Side-chain edits at a nanobody interface with a DUF5062 family protein

The target is a DUF5062 family protein from Photobacterium damselae.

Target sequence: MNKMKNEAKLIKKALELGFSYAKQQGYGDLDKSVPANYRVEIIYRMLVECKQITPLAVDQEDSIHMKHKLAIWISRLLPPEHELLQ

Starting nanobody, numbered sequentially along its chain: DVQLVESGGGLVQAGGSLRLSCAASGFTFSFSSMYWGRQAPGKGREWVSDIGYDGSSIYYASSVKGRFTISRDNAKNTLYLQMNNLKPEDTALYYCVKFMRVTPGRLDAVWGQGTQVTVSS

A model of the two together, with the target as the first chain:
Amino acid sequence: MNKMKNEAKLIKKALELGFSYAKQQGYGDLDKSVPANYRVEIIYRMLVECKQITPLAVDQEDSIHMKHKLAIWISRLLPPEHELLQ
Amino acid sequence: DVQLVESGGGLVQAGGSLRLSCAASGFTFSFSSMYWGRQAPGKGREWVSDIGYDGSSIYYASSVKGRFTISRDNAKNTLYLQMNNLKPEDTALYYCVKFMRVTPGRLDAVWGQGTQVTVSS
Repeated sequence: MNKMKNEAKLIKKALELGFSYAKQQGYGDLDKSVPANYRVEIIYRMLVECKQITPLAVDQEDSIHMKHKLAIWISRLLPPEHELLQ
Repeated sequence: DVQLVESGGGLVQAGGSLRLSCAASGFTFSFSSMYWGRQAPGKGREWVSDIGYDGSSIYYASSVKGRFTISRDNAKNTLYLQMNNLKPEDTALYYCVKFMRVTPGRLDAVWGQGTQVTVSS
């Protein structure tokens, strides 16, 4: 697994869009109810449930791989010229 | 029906300022991340700036950073772009975009029709 340029910032943006998506899909205000340490996992699992991303293999379902999956997800949604994709 | 209606464009001299507005309807504005794009004559669409649903997570194109400020008023369902120190190269049709249309299995964007900004030298 190769880290993306700006991966930490991409993950932060992915969480923002994930919370936006959660509100739109009826999962509620996860940004207010989910402790910081669990936000990556909760957004990851919501996106899998909503079929926005494919699940990780069982032996790769950890924080590092979940973060990377979110970074890939957001990189496909942002405009190609976006500051975070430069 | 999602509708995005831009306003506030016009003719302005270089160095001047304009404030663009985007009135949103047909969706819950406070749930949606938004962005401004522009299209100069004879060129493709260009991303300008985006903002998260709660007003955070703000980013700018390098060509406008420090001169433009994106903001939103969720109580008024309105997105804003404050454009300062305008340059002739900022001349374009400016349009707002709703991130992530809520459609099962599909993620795309909805665009407004745009407001023209013309900056004379």

All structures and changes in binding described here are computational predictions rather than measurements.

The first candidate carries M100P+L107A in the binder's CDR3, where Met100 rests against target Tyr21 and Leu107 against target Leu77. The pair is predicted to be neutral, and the starting nanobody remains the working design. Neither new residue keeps a stable contact, which suggests that these two hydrophobic contacts contribute little.

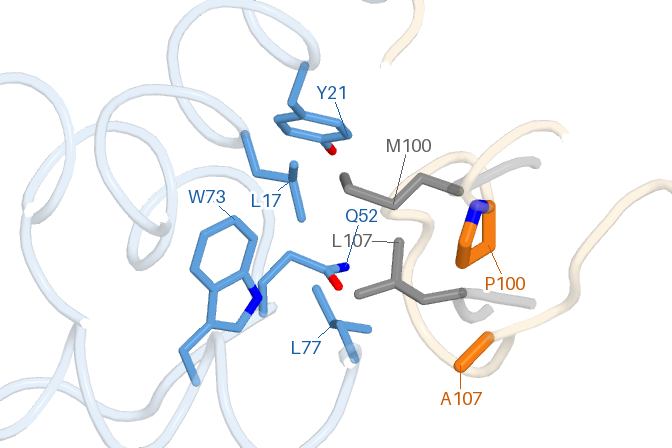
M100P+L107A near target Tyr21 and Leu77, with old side chains in gray, new ones in orange and target residues in blue. These views use one predicted model apiece and draw its polar contacts as dashes; a bond that most other predictions lack is treated as absent in the text.

G52T+Y53R+K98F alters CDR2 and CDR3. Binder Gly52 grazes target Lys13 and Glu16, and Lys98 grazes target Gln24. Binder Tyr53 lies against target Glu16, Phe19, Ser20, Lys23 and Asp31, with a hydrogen bond to Asp31 and a backbone hydrogen bond to Glu16. Predicted affinity falls, and the candidate cannot be placed reliably on the target. Losing the well-connected tyrosine is a plausible cause, although the other edits may share the responsibility.

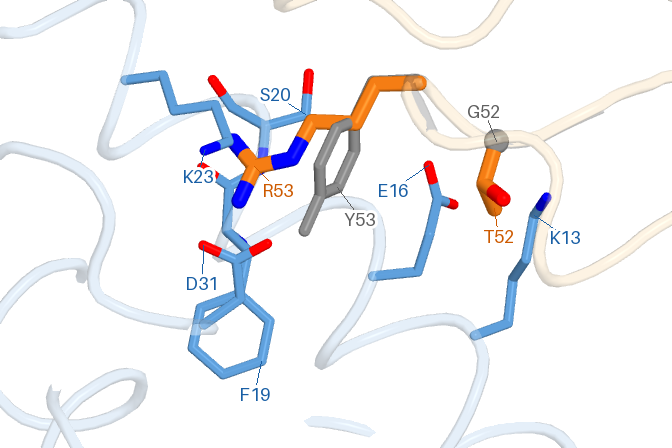
G52T+Y53R overlaid on the working design's pose, near target Lys13, Glu16, Phe19 and Asp31.

Y35I+L107Y replaces CDR1 Tyr35, which has no persistent target contact, and CDR3 Leu107, beside target Leu77. The calculation disfavors the combination. No dependable complex emerges, so contacts cannot explain the result, though Tyr35 might support the binder's own loops.

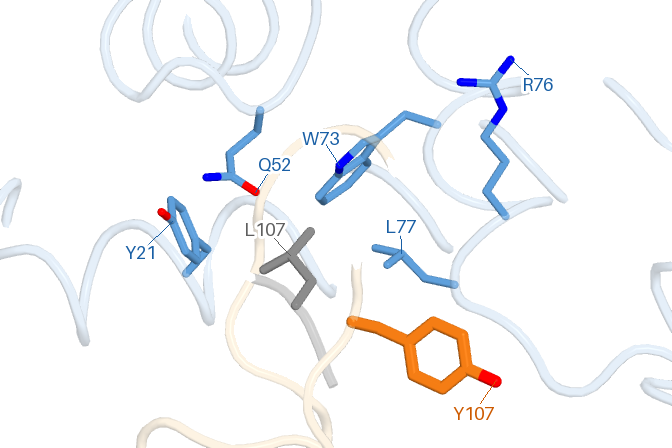
L107Y overlaid on the working design's pose, near target Tyr21, Trp73 and Leu77.

In G105P+L107F, both edits fall in CDR3, where Gly105 brushes target Gln52 and Leu107 meets target Leu77. Predicted affinity is essentially unchanged, and the edits are not kept. Phe107 preserves the Leu77 contact while Pro105 makes no lasting one, so the larger ring appears to do no more than leucine does.

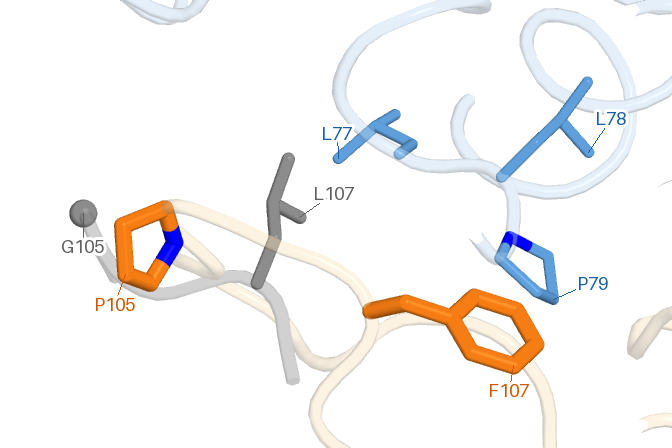
G105P+L107F near target Leu77, Leu78 and Pro79, with the old binder overlaid on the new pose.

S32Y+Y53N enlarges CDR1 Ser32, which lightly touches target Ser20 and Gln24, and shortens CDR2 Tyr53, whose target partners include Phe19, Lys23 and Asp31. This candidate is expected to be a weaker binder. Its placement is uncertain, but asparagine probably cannot cover the surface that tyrosine does, and a ring at position 32 may add crowding.

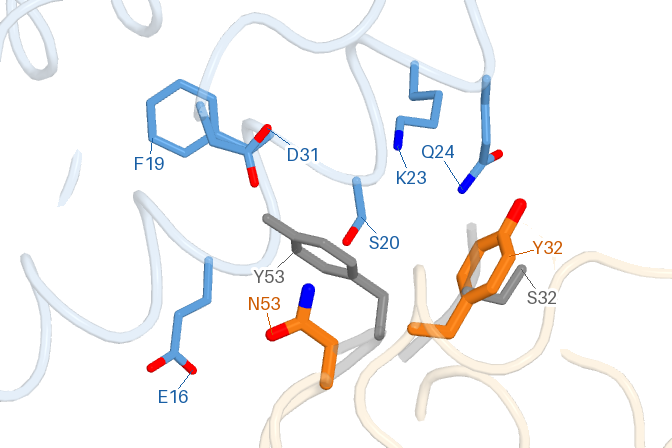
S32Y+Y53N with target Glu16, Phe19, Ser20, Gln24 and Asp31.

F31L+Y59A+L107F reaches all three binder loops. CDR1 Phe31 lies against target Lys23 and Gln24 and has a backbone hydrogen bond to Ser20; CDR2 Tyr59 covers target His82, Glu83 and Leu84; CDR3 Leu107 meets target Leu77. Together the edits are predicted to weaken binding, and the model settles on no clear pose. Since L107F was tolerated earlier, the loss of one or both aromatic rings is the likelier cause.

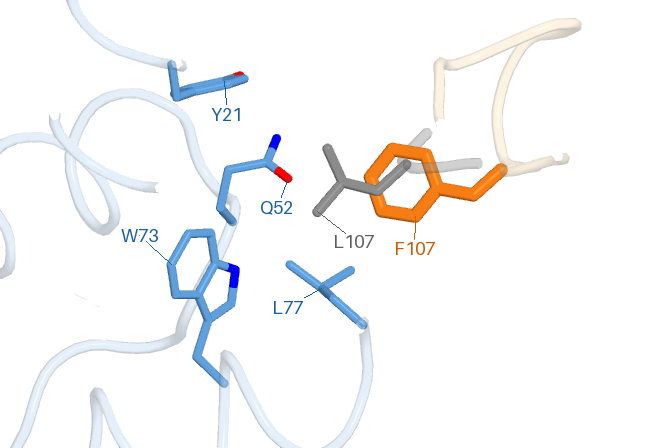
L107F superposed on the working design's pose, beside target Tyr21, Trp73 and Leu77.

T28I+L107A changes CDR1 Thr28, which makes no regular target contact, and trims the CDR3 leucine that rests on target Leu77. The calculation neither favors nor disfavors it, leaving the working design as it is. Ile28 gains no partner and Ala107 only skims Leu77, again suggesting that bulk at position 107 is dispensable.

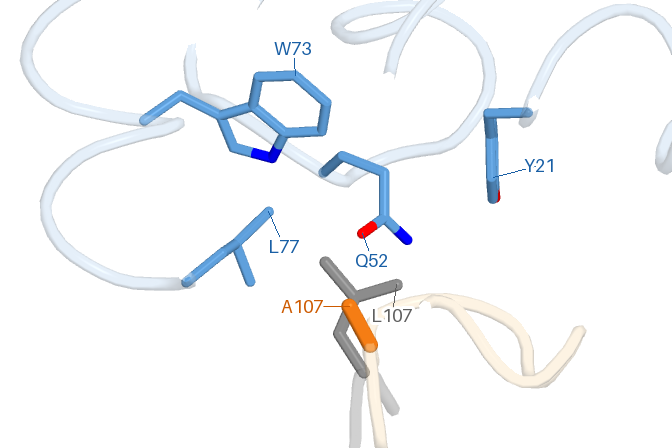
L107A with target Tyr21, Gln52, Trp73 and Leu77.

The next candidate is S57E+F99W. CDR2 Ser57 sits against target Glu16 and has a backbone hydrogen bond to Lys13, while CDR3 Phe99 just reaches target Leu17 and Leu77. Predicted affinity rises sharply, and this becomes the working design. Glu57 retains the serine's contacts and adds packing and a salt bridge with target Lys12. Trp99 settles against target Lys13 and Leu17, although binder Phe31 loses its contact with Gln24. Both an acid beside a lysine-rich helix and a broader ring over nonpolar atoms could help, and their effects cannot be separated.

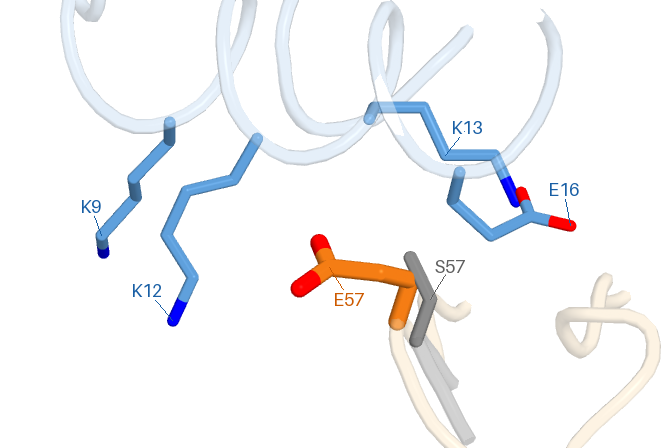
S57E with target Lys9, Lys12, Lys13 and Glu16.

Y53L+V102A replaces the CDR2 tyrosine that spans target Glu16, Phe19 and Asp31, along with CDR3 Val102, which contacts target Leu77 and has a backbone hydrogen bond to Gln52. The pair is predicted to be strongly deleterious, with no trustworthy pose. Leucine offers neither a flat ring nor a hydroxyl, so hydrophobicity alone may be insufficient at position 53; the smaller Ala102 could also cost packing.

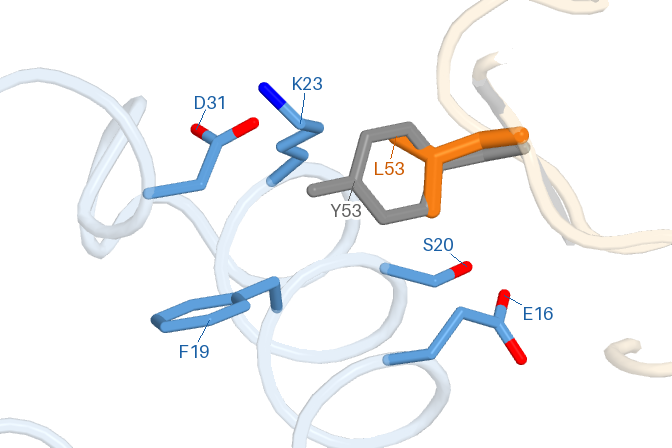
Y53L overlaid on the working design's pose, among target Glu16, Phe19, Lys23 and Asp31.

D50T+R106L removes two binder charges. CDR2 Asp50 forms a salt bridge with target Lys13 and a hydrogen bond with His82, whereas CDR3 Arg106 only brushes target Leu77. A much weaker binder is expected, and its orientation is unresolved. Asp50 links a target helix to a target loop, and neutral threonine cannot reproduce its salt bridge, making that edit the more probable cause.

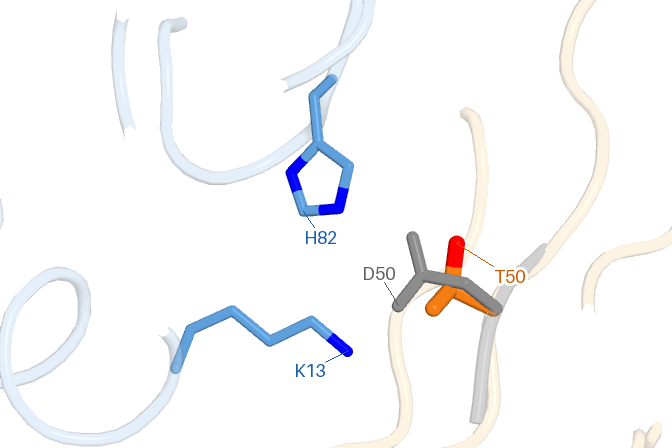
D50T overlaid on the working design's pose, with target Lys13 and His82.

S33I+E57Y acts on two neighbors of target Glu16. CDR1 Ser33 hydrogen bonds to it, and CDR2 Glu57 lies against it while pairing with target Lys12. The calculation strongly disfavors this candidate and gives no reliable complex. Isoleucine cannot donate a side-chain hydrogen bond and tyrosine lacks the negative charge, so either change could be responsible.

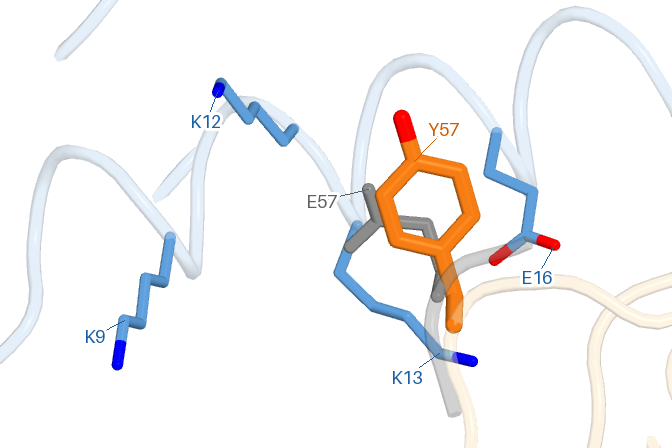
E57Y with target Lys9, Lys12, Lys13 and Glu16.

F31Y+S33T+R101H edits CDR1 Phe31, which contacts target Ser20 and Lys23, CDR1 Ser33, bonded to target Glu16, and CDR3 Arg101, which has no stable partner. The set is predicted to strengthen binding greatly and is carried into the working design. Tyr31 keeps the same contacts, and His101 grazes target Gln25. Thr33 preserves the hydrogen bond while also packing against Glu16. Adding a methyl group without giving up the hydroxyl is an attractive explanation, though this candidate does not isolate it.

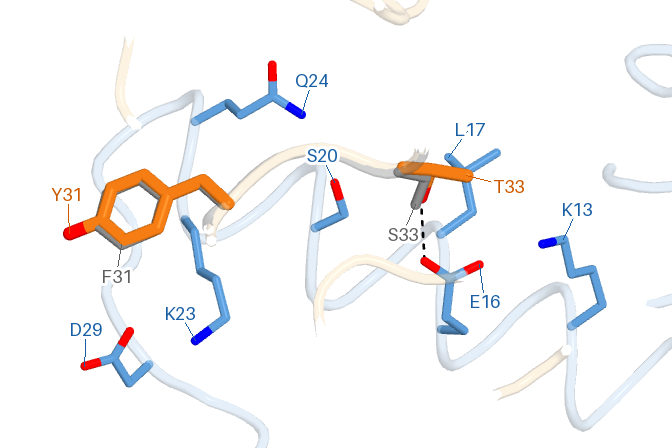
F31Y+S33T with target Glu16, Leu17, Ser20 and Lys23.

Y31H+Y59T exchanges two binder tyrosines: Tyr31 in CDR1, beside target Ser20 and Lys23, and Tyr59 in CDR2, which now touches target Lys13 as well as His82, Glu83 and Leu84. Predicted affinity falls steeply. The new contacts cannot be assigned, but threonine is probably too short to span helix and loop, and histidine may pack less well at position 31.

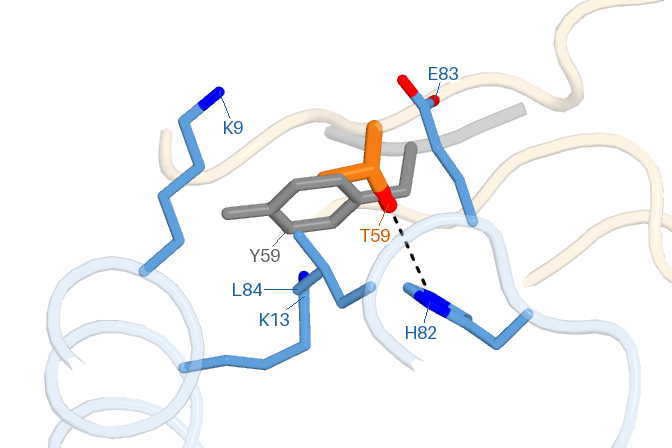
Y59T with target Lys13, His82, Glu83 and Leu84.

T33S+M100P+P104R removes the methyl group from CDR1 Thr33, at target Glu16, and changes CDR3 Met100, which skims target Gln24, and Pro104, which rests on target Gln52. The combination is predicted to be deleterious. Ser33 keeps the hydrogen bond but not the packing, and Arg104 has no lasting contact, while Pro100 gains packing with target Leu17 and a backbone hydrogen bond to Gln24. Elsewhere, binder Tyr53 loses target Asp31 and binder Tyr59 loses target Lys13, suggesting a shift that costs more than Pro100 recovers.

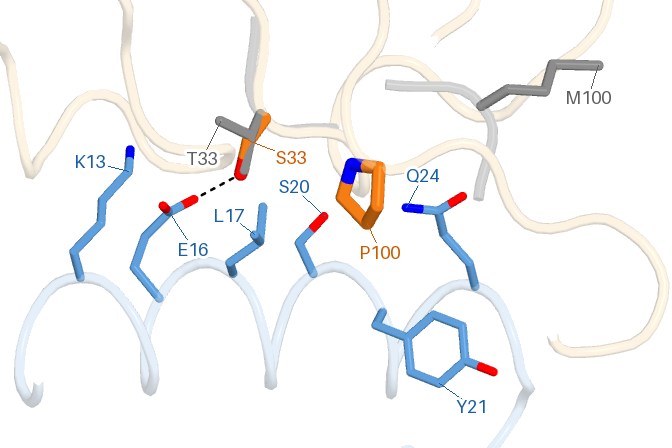
T33S+M100P with target Glu16, Leu17, Tyr21 and Gln24.

T33K+G52Y+L107I involves CDR1 Thr33, bonded to target Glu16, and two marginal contacts: CDR2 Gly52 near target Lys13 and Glu16, and CDR3 Leu107, now only just reaching target Leu77. Binding is predicted to weaken severely, and no convincing pose is found. Although lysine could in principle pair with Glu16, there is probably too little room against this helix for large residues at positions 33 and 52.

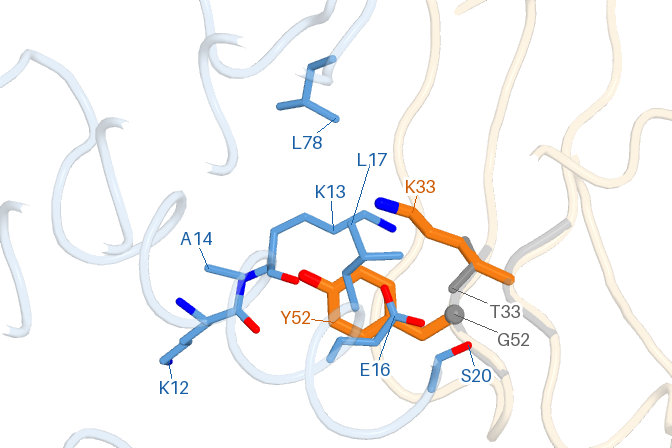
T33K+G52Y overlaid on the working design's pose, near target Lys13, Glu16 and Leu17.

With T33L+Y59R, the edits fall on CDR1 Thr33, the partner of target Glu16, and CDR2 Tyr59, between target Lys13 and the His82 loop. This candidate is heavily disfavored by the calculation, and its binding geometry is uncertain. Leucine would forfeit the hydrogen bond, while arginine would bring a positive charge close to Lys13; either could account for the result.

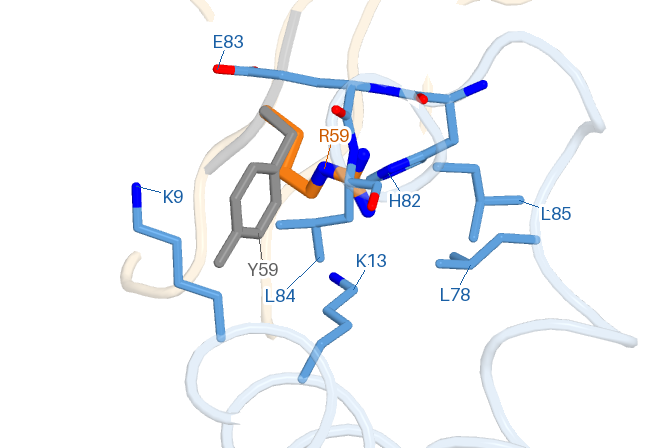
Y59R overlaid on the working design's pose, near target Lys13, His82, Glu83 and Leu84.

P104A+L107M returns to CDR3, where Pro104 lies against target Gln52 and Leu107 brushes target Leu77. The pair is predicted to be beneficial and joins the working design. Ala104 makes no persistent contact and Met107 still only skims Leu77, so the local contacts do not explain the gain. Binder Thr33 newly packs against target Leu17, which may reflect a small resettling of the nanobody.

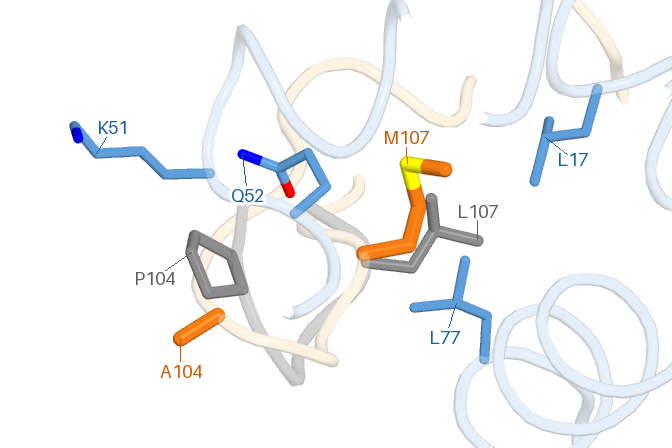
P104A+L107M with target Leu17, Lys51, Gln52 and Leu77.

T33S+Y53H shrinks CDR1 Thr33, now against target Glu16 and Leu17, and CDR2 Tyr53, which reaches target Glu16, Phe19, Ser20, Lys23 and Asp31. Predicted affinity falls. Ser33 hydrogen bonds to Glu16 and Ser20, and His53 bonds to Glu16 and touches Phe19 but misses the tyrosine's other partners. Binder Tyr59 loses target Lys13, while binder Tyr31 and Trp99 gain contacts with target Phe19 and Lys13, respectively, and binder Asp54 forms a salt bridge with target Lys32. These additions apparently fail to repay the lost packing and the bond to Asp31.

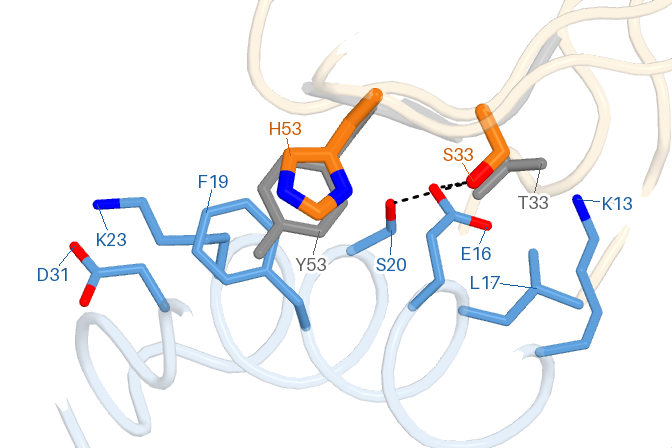
T33S+Y53H with target Glu16, Leu17, Phe19, Ser20 and Asp31.

S32Q+E57Y changes CDR1 Ser32, in light contact with target Ser20 and Gln24, and CDR2 Glu57, which lies against target Lys12 and Glu16 with a backbone hydrogen bond to Lys13. The candidate is expected to be a far weaker binder. Yet Tyr57 keeps those contacts and Gln32 adds a hydrogen bond to Gln24, so the contacts offer no explanation. Losing a negative charge near the target lysines may matter, even though the working design no longer shows the Lys12 salt bridge.

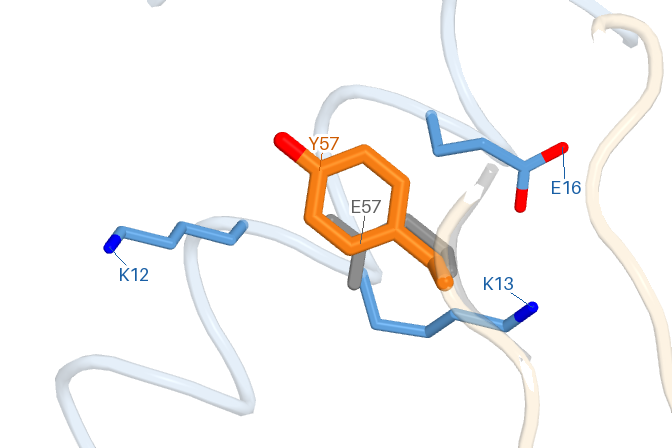
E57Y with target Lys12, Lys13 and Glu16.

The best design overall carries F31Y+S33T+S57E+F99W+R101H+P104A+L107M. It is predicted to bind far more strongly than the starting nanobody, and its interface is modelled with confidence.

Final sequence: DVQLVESGGGLVQAGGSLRLSCAASGFTFSYSTMYWGRQAPGKGREWVSDIGYDGSEIYYASSVKGRFTISRDNAKNTLYLQMNNLKPEDTALYYCVKWMHVTAGRMDAVWGQGTQVTVSS

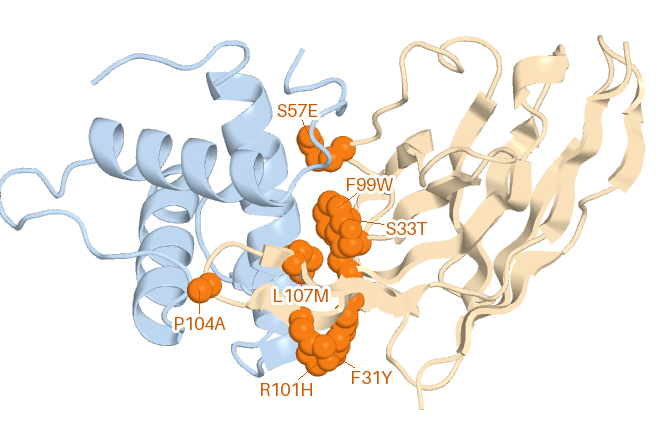
The final complex, with the target in pale blue, the binder in pale orange and side chains that differ from the start as orange spheres.

The predictions favor a binder that holds both the target helix around Lys13 and Glu16 and the target loop around His82, chiefly through CDR1 and CDR2. Because every candidate combines edits, preferences at single positions remain inferences. On the binder, position 33 appears to suit threonine, which both hydrogen bonds to target Glu16 and packs against the helix. Position 53 favors tyrosine, whose ring covers the helix and whose hydroxyl can reach target Asp31. Acids at 50 and 57 complement target Lys13 and Lys12, and tyrosine at 59 joins helix to loop. An aromatic residue at 31, against target Lys23, and tryptophan at 99, finally against target Leu78, accompany the best predictions. The unedited framework also takes part, with Trp47 against target Pro79, Glu81 and His82, and Tyr60 and Lys65 bonding to target Glu83.

Binder positions 100, 105 and 107 seem more permissive, and alanine at 104 with methionine at 107 is favored as a pair. The calculations argue against large or purely nonpolar residues at 33, added bulk at 52, removal of the acids at 50 and 57, and replacement of the tyrosines at 53 and 59, even where a candidate gains hydrogen bonds in exchange.